# Substitutions in a minibinder against a sponge SYF1 protein

The target is a stretch of the pre-mRNA-splicing factor SYF1 central HAT repeats domain-containing protein from the sponge Amphimedon queenslandica. Its binding site is a long, mostly helical surface of mixed hydrophobic and charged residues, with a loop at one end.

Target sequence: MIQSKMESTTEFTEEDEVELELRLSRFENLMDSRPVLLSSVLLRQNPHNVHESHKRVALFEERPSNIIKTFTEAVQTVNIEQAVGKPHTLWTAFAMFYETNNQLPCR

The binder is a 75-residue minibinder that lays two helices along this site.

Starting design: MSIIIKKMKRLLSAAERIENLEKKLEEFEAEARESPEVYEEFSKPIEMLYEELEEIKKKLIRAIKKVKKEMKKEQ

Structure prediction before any mutation:
Amino acid sequence: MIQSKMESTTEFTEEDEVELELRLSRFENLMDSRPVLLSSVLLRQNPHNVHESHKRVALFEERPSNIIKTFTEAVQTVNIEQAVGKPHTLWTAFAMFYETNNQLPCR
Amino acid sequence: MSIIIKKMKRLLSAAERIENLEKKLEEFEAEARESPEVYEEFSKPIEMLYEELEEIKKKLIRAIKKVKKEMKKEQ
């Protein structure tokens, strides 16, 4: 171990490999999260865009708390006069989600 | 096989990963540019990501050169 510390700086070391892998992995993880980041901004700009709310639900596959939050905010916000898309599809999809996922009693 | 051959294979795989990341970043920038308000929020982070990608590319090139030298020394 101590002898290997004196090896040439011209070599590609284990530390260099770890650094490269860490930077690539962080970049990949950030790119994987970009759809959620963009969705948040688009919905802030137009909370009445029903299509964007459905896209956001699809991004949260297998994460029921995020799906519930998305539907809840959408149905409380979207009105018929400003809607982009069909607002009733939010209520239908939300109800189907609760039926499929052994829902909590809500009203 | 040798540790050095494995290093070179990992570096070549990293090159493919960088190409994929650059494509994804270009797609992200294009999506953000569809709205001026969205682009205003993301323009600086996108610039920083392009800068990071360039730094990673530089490190990869240097790493490939170093591994090539190591391969010659083991002949």
């Amino acid at each position: 171990m101590i002898q290997s510390k004196m090896e040439s700086t011209t070599e590609f070391t284990e530390e260099d490999e770890v650094e490269l892998e860490l930077r690539l992995s962080r970049f990949e993880n950030l790119m994987d999260s970009r759809p959620v980041l963009l969705s948040s901004v688009l919905l802030r700009q137009n909370p009445h865009n029903v299509h964007e709310s459905h896209k956001r639900v699809a991004l949260f596959e297998e994460r029921p708390s995020n799906i519930i939050k998305t539907f809840t905010e959408a149905v409380q916000t979207v009105n018929i006069e400003q809607a982009v898309g069909k607002p009733h599809t939010l209520w239908t999809a939300f109800a189907m989600f609760y039926e499929t996922n052994n829902q909590l009693p809500c009203r | 096989m040798s540790i050095i051959i494995k290093k070179m294979k990992r570096l070549l795989s990293a090159a493919e990963r960088i190409e994929n990341l650059e494509k994804k970043l270009e797609e992200f920038e294009a999506e953000a540019r569809e709205s001026p308000e969205v682009y205003e929020e993301f323009s600086k982070p996108i610039e920083m990501l392009y800068e990071e990608l360039e730094e990673i590319k530089k490190k990869l090139i240097r790493a490939i050169k170093k591994v090539k030298k190591e391969m010659k020394k083991e002949q």

All structures and outcomes described here are a model's predictions, plausible but not checked by experiment. Each mutant is made from the running best, initially the starting design, and its substitutions carry forward only if it improves on that design.

## L25K, F42L and E70Q

Does this mutant weaken or strengthen the binder's association with the target?

Result: It is predicted to weaken it. Binder Leu25 rests against target Met31, whereas lysine only grazes Met31 and Arg34. Binder Leu42 keeps the phenylalanine's partners, and Gln70 removes a negative charge near target Glu11. The likeliest cost is trading a hydrophobic contact at position 25 for a positive charge beside an arginine, though that substitution is not tested alone.

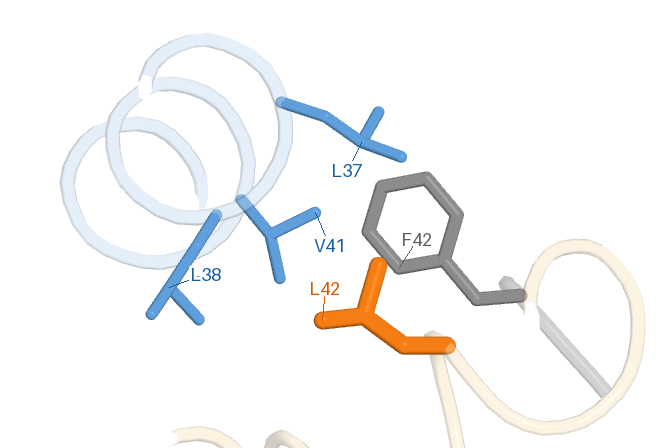
F42L, with the old side chain in gray, the new one in orange, and target Leu37, Leu38 and Val41 in blue. These views use one predicted model apiece and draw its polar contacts as dashes; the text follows the consensus of the predictions, so the two can differ.

## L21G, L25I and E70V

True or false: this mutant would outperform the running best in binding the target.

Result: False, it is expected to underperform. Binder Leu21 lies across target Phe27, Glu28 and Met31, and glycine gives up most of that contact. Binder Ile25 keeps target Met31 and adds Phe27, while Val70 only skims the target loop. Glycine is the main suspect, since it leaves a gap and tends to destabilize helices.

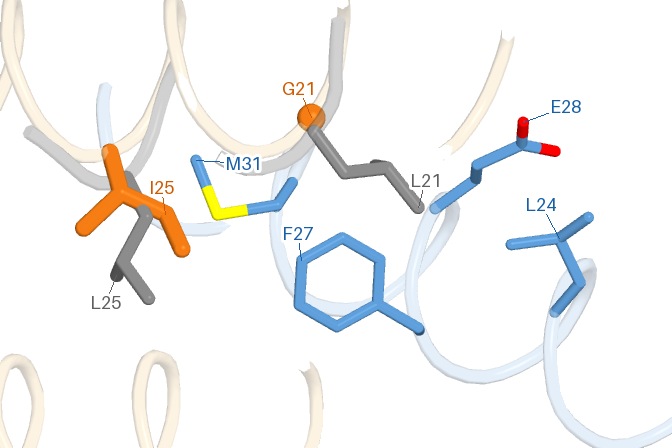
L21G and L25I beside target Leu24, Phe27, Glu28 and Met31.

## R17K and K73F

Would these substitutions hurt the binder's grip on the target?

Result: Yes, predicted binding weakens. Binder Arg17 forms salt bridges with target Glu21 and Glu28 and leans on Leu24. Lysine keeps only the leucine contact, and binder position 73 has no lasting partner in either form. Positive charge alone therefore seems insufficient at position 17, perhaps because lysine lacks the reach and hydrogen-bonding geometry of arginine.

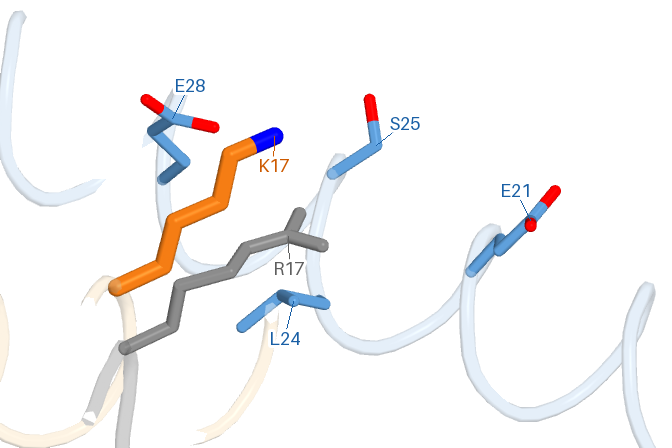
R17K with target Glu21, Leu24, Ser25 and Glu28.

## I18T, S35T and E41N

Is this combination an upgrade?

Result: No, more of a sidegrade in the model. Binder Thr18 loosens the contact with target Leu24, and Asn41 loses the glutamate's salt bridge to target Arg44. In the binder's loop, Thr35 brushes target Leu42 instead of Gln45. Either the lost contacts matter little, or new packing elsewhere against target Leu20 and Leu38 compensates.

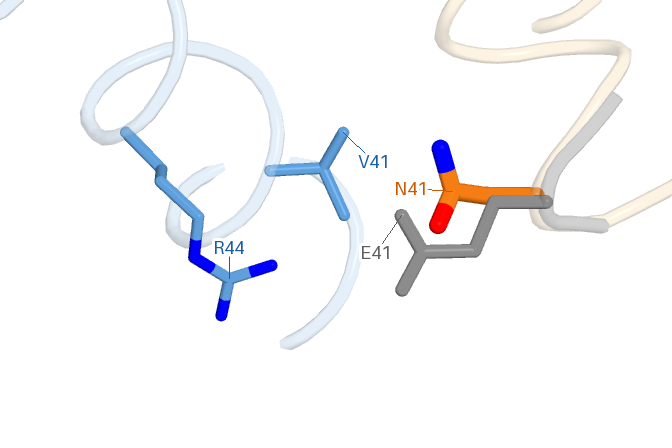
E41N near target Val41 and Arg44.

## V38A and F42L

Imagine a binder that differs from the running best only by V38A and F42L. How would its affinity compare?

Result: Its predicted affinity is higher. Binder Ala38 trades valine's packing against target Val41 for glancing contacts, and Leu42 keeps target Leu37 but lets go of Leu38 and Val41. Elsewhere, binder Glu37 gains a backbone hydrogen bond to target Gln45, and binder Ile56 reaches target Phe27. The smaller side chains may let the second helix settle more favorably, though their separate roles are unknown. Both substitutions enter the running best.

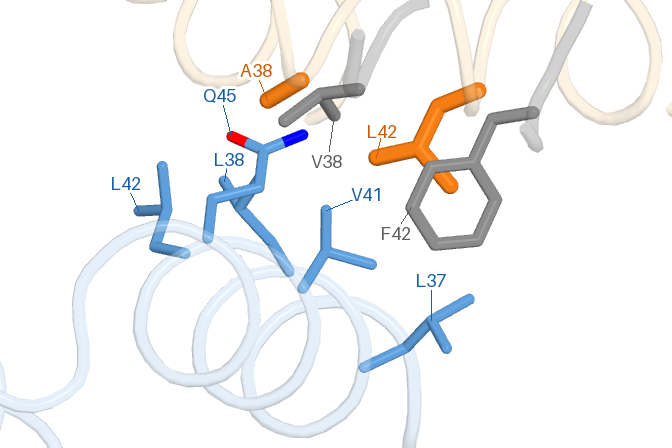
V38A and F42L facing target Leu37, Leu38, Val41, Leu42 and Gln45.

## F28Y, P45D and E55D

Do these substitutions weaken or strengthen the association?

Result: They strengthen it, according to the prediction. Binder Phe28 touches target Arg34, while tyrosine also covers Met31 and Leu38. Binder Asp45 replaces a proline that had no stable partner and forms a salt bridge with target Arg34. Binder Asp55 turns a faint contact with target Arg23 into another salt bridge. Broader packing, charge pairing and removal of a proline from a helix could all contribute. All three substitutions carry forward.

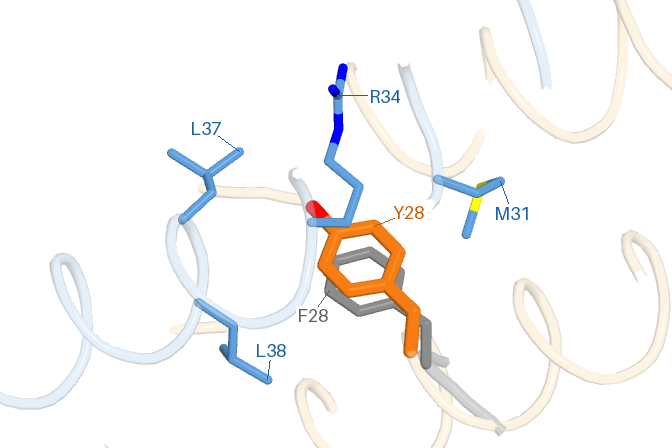
F28Y with target Met31, Arg34, Leu37 and Leu38.

## L25W, Y28W and L53Y

True or false: this mutant would bind the target better than the running best does.

Result: False, it is predicted to do far worse. Binder Trp25 and Tyr53 meet only the partners the leucines already had, target Met31 and Phe27 respectively. Binder Trp28 abandons target Met31, Arg34 and Leu38 for Leu37, and binder Leu42 also loses target Leu38. Enlarging three side chains together probably overfills the middle of the interface.

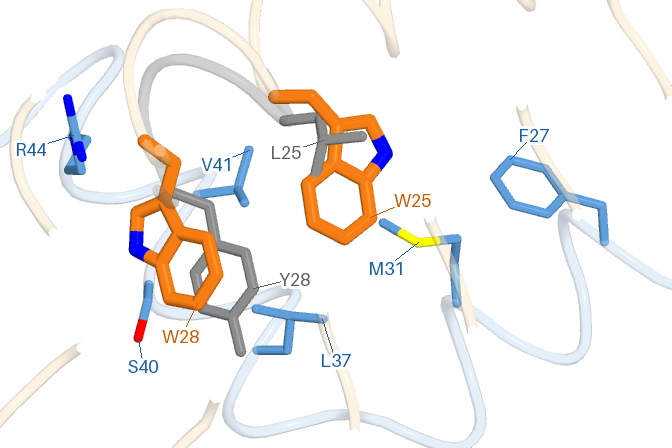
Y28W and L25W, with the old binder laid onto the new pose, near target Phe27, Met31, Leu37 and Val41.

## L25I and L49T

Would this pair hurt the binder's grip?

Result: No, binding is expected to hold steady. Binder Leu49 touches target Phe27, Leu30 and Met31, and the shorter threonine retains only Met31. Binder Ile25, however, adds target Phe27 to its Met31 contact, and further packing appears against target Leu24, Met31 and Leu38. These gains plausibly offset the loss.

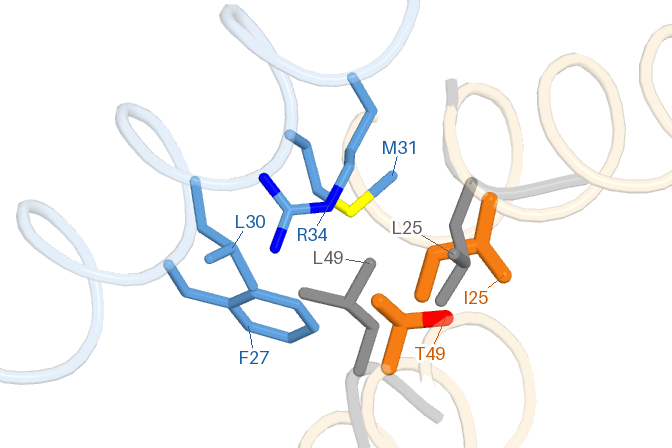
L49T and L25I around target Phe27, Leu30, Met31 and Arg34.

## L25W, S35T and L49H

Is this mutant an upgrade?

Result: No, a predicted downgrade. Binder Trp25 reaches target Arg34 as well as Met31, and Thr35 sits more firmly against target Leu42. Binder His49 keeps target Phe27 and Leu30 but loses Met31. A polar ring may suit this hydrophobic patch poorly, or the tryptophan may crowd it. Both mutants carrying L25W fall behind, though each has other substitutions.

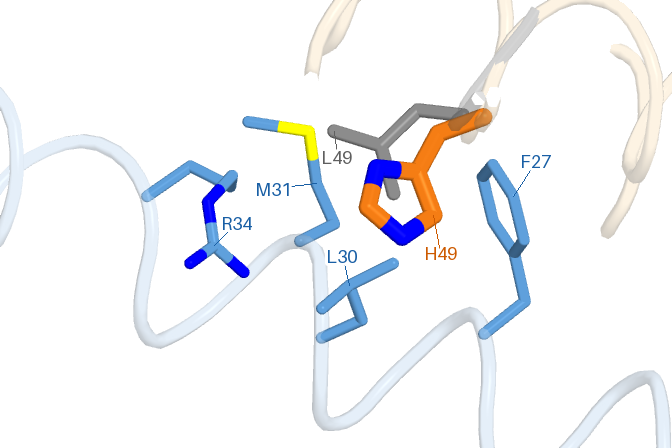
L49H beside target Phe27, Leu30, Met31 and Arg34.

## A14E and D45S

Suppose only A14E and D45S separate a binder from the running best. How would their affinities compare?

Result: Modelled affinity is roughly unchanged. Binder Ala14 scarcely reaches target Leu24, whereas glutamate lies against Leu20 and Leu24 but brings its charge near target Glu21. Binder Ser45 loses the salt bridge to target Arg34. That bridge appears dispensable here, although the added packing could mask its loss.

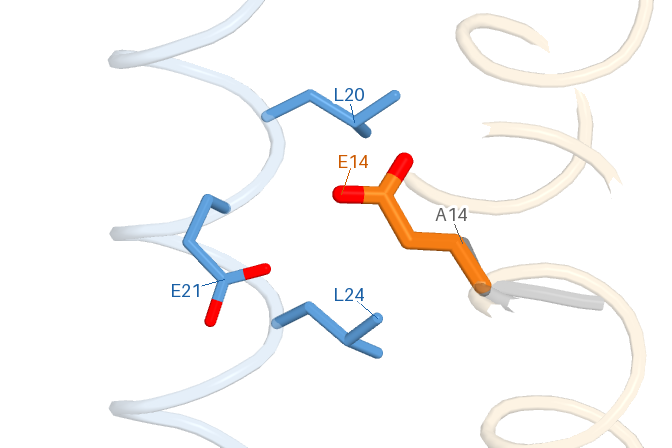
A14E with target Leu20, Glu21 and Leu24.

## E37T and D55E

Does this mutant weaken or strengthen the association?

Result: It is predicted to do neither. Binder Thr37 keeps the backbone hydrogen bond to target Gln45 and adds another bond to that residue. Restoring binder Glu55 gives up its position's salt bridge with target Arg23, while packing returns at target Leu24 and Met31. The shorter aspartate seems better placed for the arginine, but the binder can manage without it.

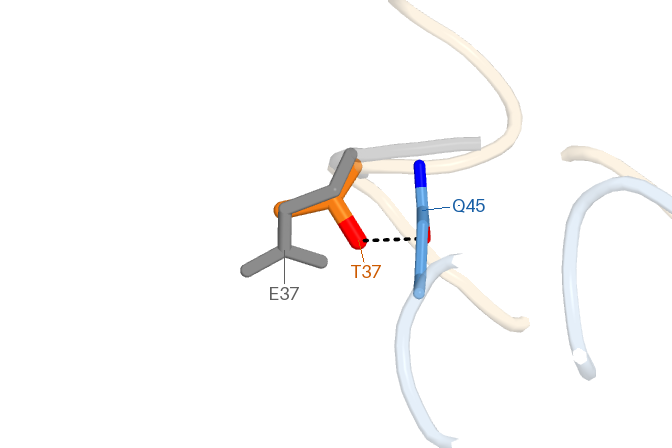
E37T next to target Gln45.

## S35Y and K66Y

True or false: adding these two tyrosines would beat the running best.

Result: False, the two designs tie in predicted binding. Binder Tyr35 reaches farther than serine, resting on target Leu42 and hydrogen bonding to target Glu52. Binder Tyr66 covers target Thr10, Glu11 and Phe12 but lacks lysine's bond to the Ser8 backbone. Binder Lys7 and Glu70 also lose their bonds to target Phe12, so gains at one end may cancel losses at the other.

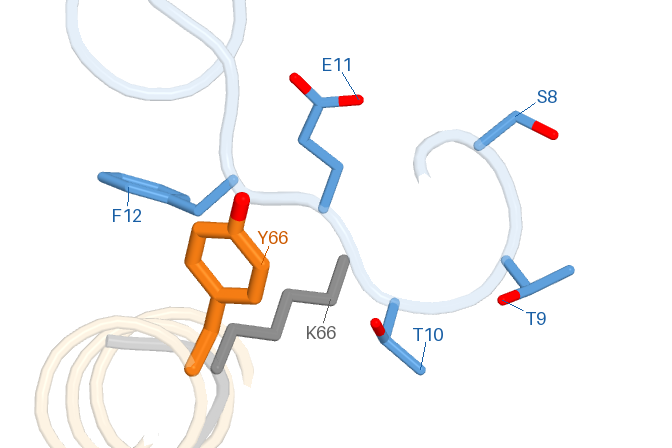
K66Y along target Ser8, Thr9, Thr10, Glu11 and Phe12.

## R10H and V67I

Would this mutant loosen the binder's hold on the target?

Result: No, computed binding stays level. Binder His10 still touches target Glu17 but without arginine's salt bridge, and Ile67 meets target Phe12 just as valine does. A new salt bridge between binder Glu31 and target Lys55 may compensate, or the original one may contribute little.

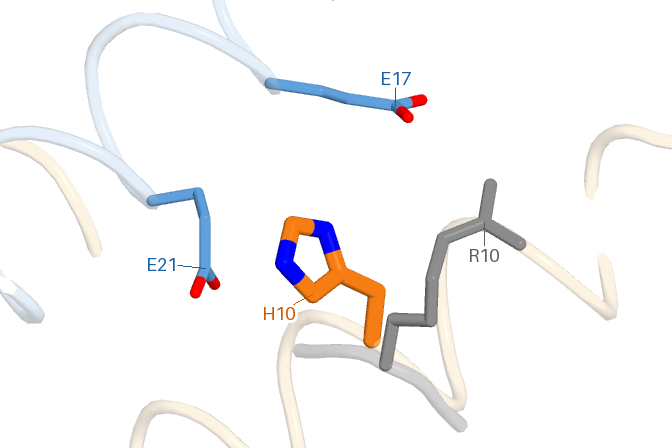
R10H near target Glu17 and Glu21.

## E41H and D45W

Is this pair an upgrade?

Result: No, the model predicts a large downgrade. Binder His41 stays against target Val41 and Gln45 but loses the salt bridge to Arg44 and the hydrogen bond to Gln45. Binder Trp45 replaces charge pairing with packing at target Arg34. Earlier mutants tolerate losing either acid to a small polar residue, so the damage may come from losing both together or from inserting bulky rings.

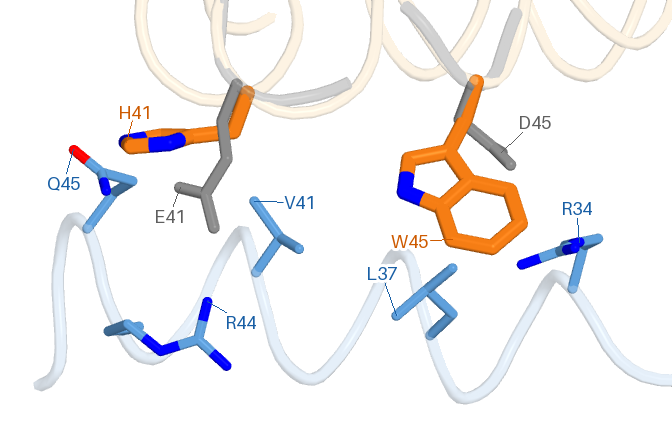
E41H and D45W facing target Arg34, Leu37, Val41, Arg44 and Gln45.

## R17Q, I56V and E74L

Imagine the running best with just these three substitutions. How would its affinity compare?

Result: Predicted affinity is comparable. Binder Gln17 loses arginine's salt bridges but still touches target Leu24 and hydrogen bonds to Glu28. Binder Val56 contacts target Leu24 in place of Arg23 and Phe27, and position 74 remains unengaged. The contrast with R17K suggests that a polar link to target Glu28 matters more than charge, although new salt bridges to target Asp16 and Lys55 may also help.

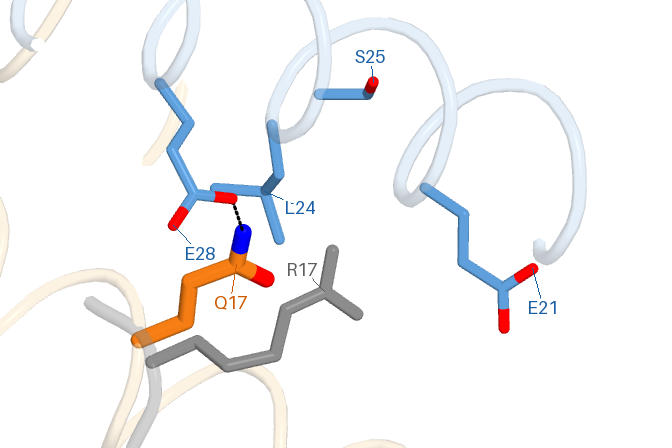
R17Q with target Glu21, Leu24, Ser25 and Glu28.

## K6N, K23R and E37G

Do these substitutions weaken or strengthen the association?

Result: Neither, by the model's estimate. Binder positions 6 and 23 make no lasting contact before or after. Binder Gly37 preserves the hydrogen bond to target Gln45, and because that bond uses the backbone, the glutamate side chain appears unnecessary.

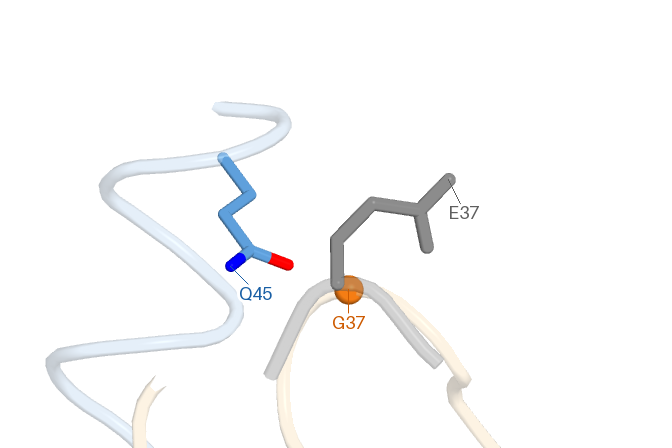
E37G beside target Gln45.

## A63L and E70R

True or false: this mutant would outperform the running best.

Result: False, the prediction is a tie. Binder Ala63 touches target Phe12, whereas leucine meets Thr13, Asp16, Glu17 and Leu20. Binder Arg70 rests against target Phe12 instead of bonding to its backbone, and binder Lys7 shifts its hydrogen bond to target Thr10. The target loop seems to accept a different arrangement with no net benefit.

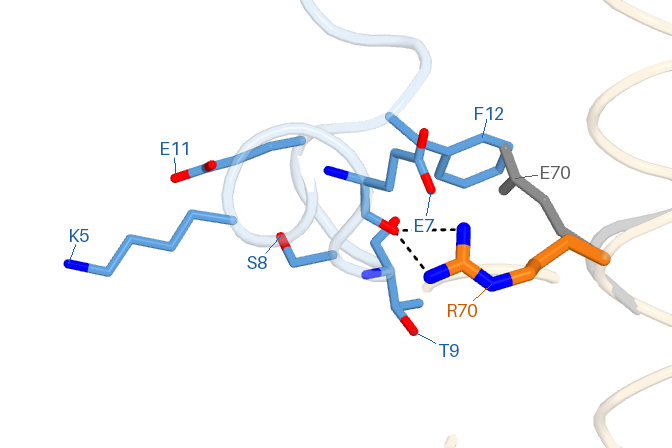
E70R among target Lys5, Glu7, Ser8, Glu11 and Phe12.

## L21Y and E37Q

Would these substitutions hurt the binder's grip?

Result: No, predicted binding holds steady. Binder Tyr21 retains leucine's contacts with target Phe27, Glu28 and Met31 and adds a hydrogen bond to Asp32. Binder Lys24, however, loses its salt bridge to that same aspartate, so one polar contact may simply replace another. Binder Gln37 keeps the backbone bond to target Gln45.

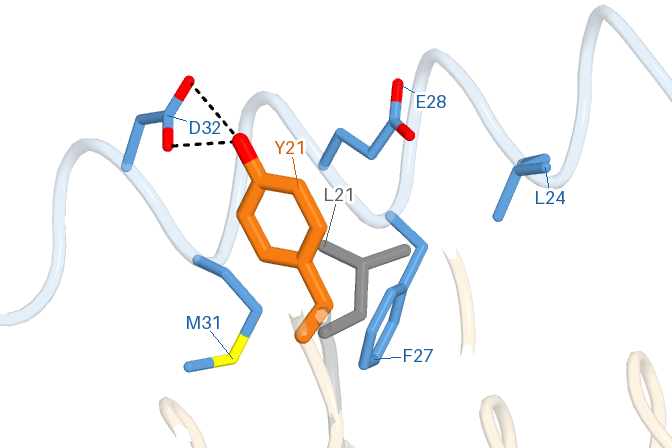
L21Y with target Phe27, Glu28, Met31 and Asp32.

## K66F and E70M

Picture a binder that differs from the running best only by K66F and E70M. How would its affinity compare?

Result: Expected affinity is about the same. Binder Lys66 and Glu70 hydrogen bond to the target backbone at Ser8 and Phe12, and neither hydrophobic replacement finds a stable partner. Binder Lys7 exchanges its bond to target Phe12 for a salt bridge with Glu17. Losing so much contact at no evident cost suggests that these loop interactions contribute little.

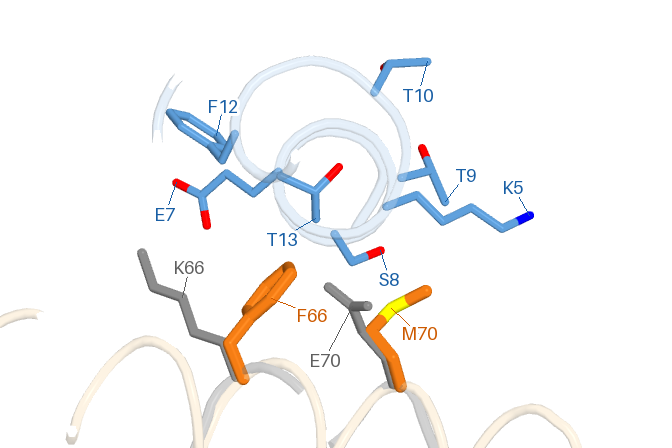
K66F and E70M near target Ser8, Thr9, Thr10 and Phe12.

## The design with F28Y, V38A, F42L, P45D and E55D

The overall best combines V38A and F42L with F28Y, P45D and E55D. It is predicted to bind far better than the starting design, and its interface is modelled with confidence.

Final design: MSIIIKKMKRLLSAAERIENLEKKLEEYEAEARESPEAYEELSKDIEMLYEELEDIKKKLIRAIKKVKKEMKKEQ

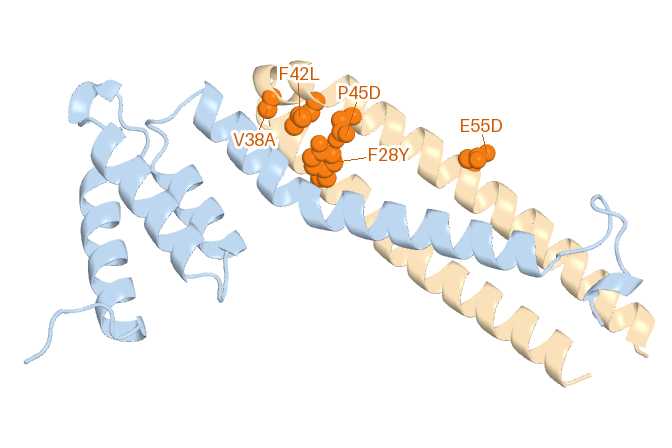
The whole final complex, with the target in pale blue, the binder in pale orange and the side chains that differ from the start as orange spheres.

## What this target wants from a binder

The predictions favor a hydrophobic center of moderate bulk. Binder leucines 21, 25, 49 and 53 cover the patch around target Phe27 and Met31, and binder Tyr28 extends that cover to target Arg34 and Leu38. Farther along, the smaller pair of binder Ala38 and Leu42 is preferred to valine and phenylalanine.

Around this center, the predictions favor complementary polar groups. Binder position 17 does best with a side chain that reaches target Glu28, as arginine and glutamine do. Binder Glu41, Asp45 and Asp55 pair with target Arg44, Arg34 and Arg23 respectively, though no one bridge appears essential. Binder position 37 and the residues facing the target loop accept varied side chains without a predicted gain.

The changes to avoid, by the same predictions, are glycine at binder position 21, lysine at 17 or 25, several larger rings crowded into the center, tryptophan at 25 with histidine at 49, and bulky replacements for both acids at 41 and 45. Each warning comes from a mutant with several substitutions, so the blame on any single residue remains an inference.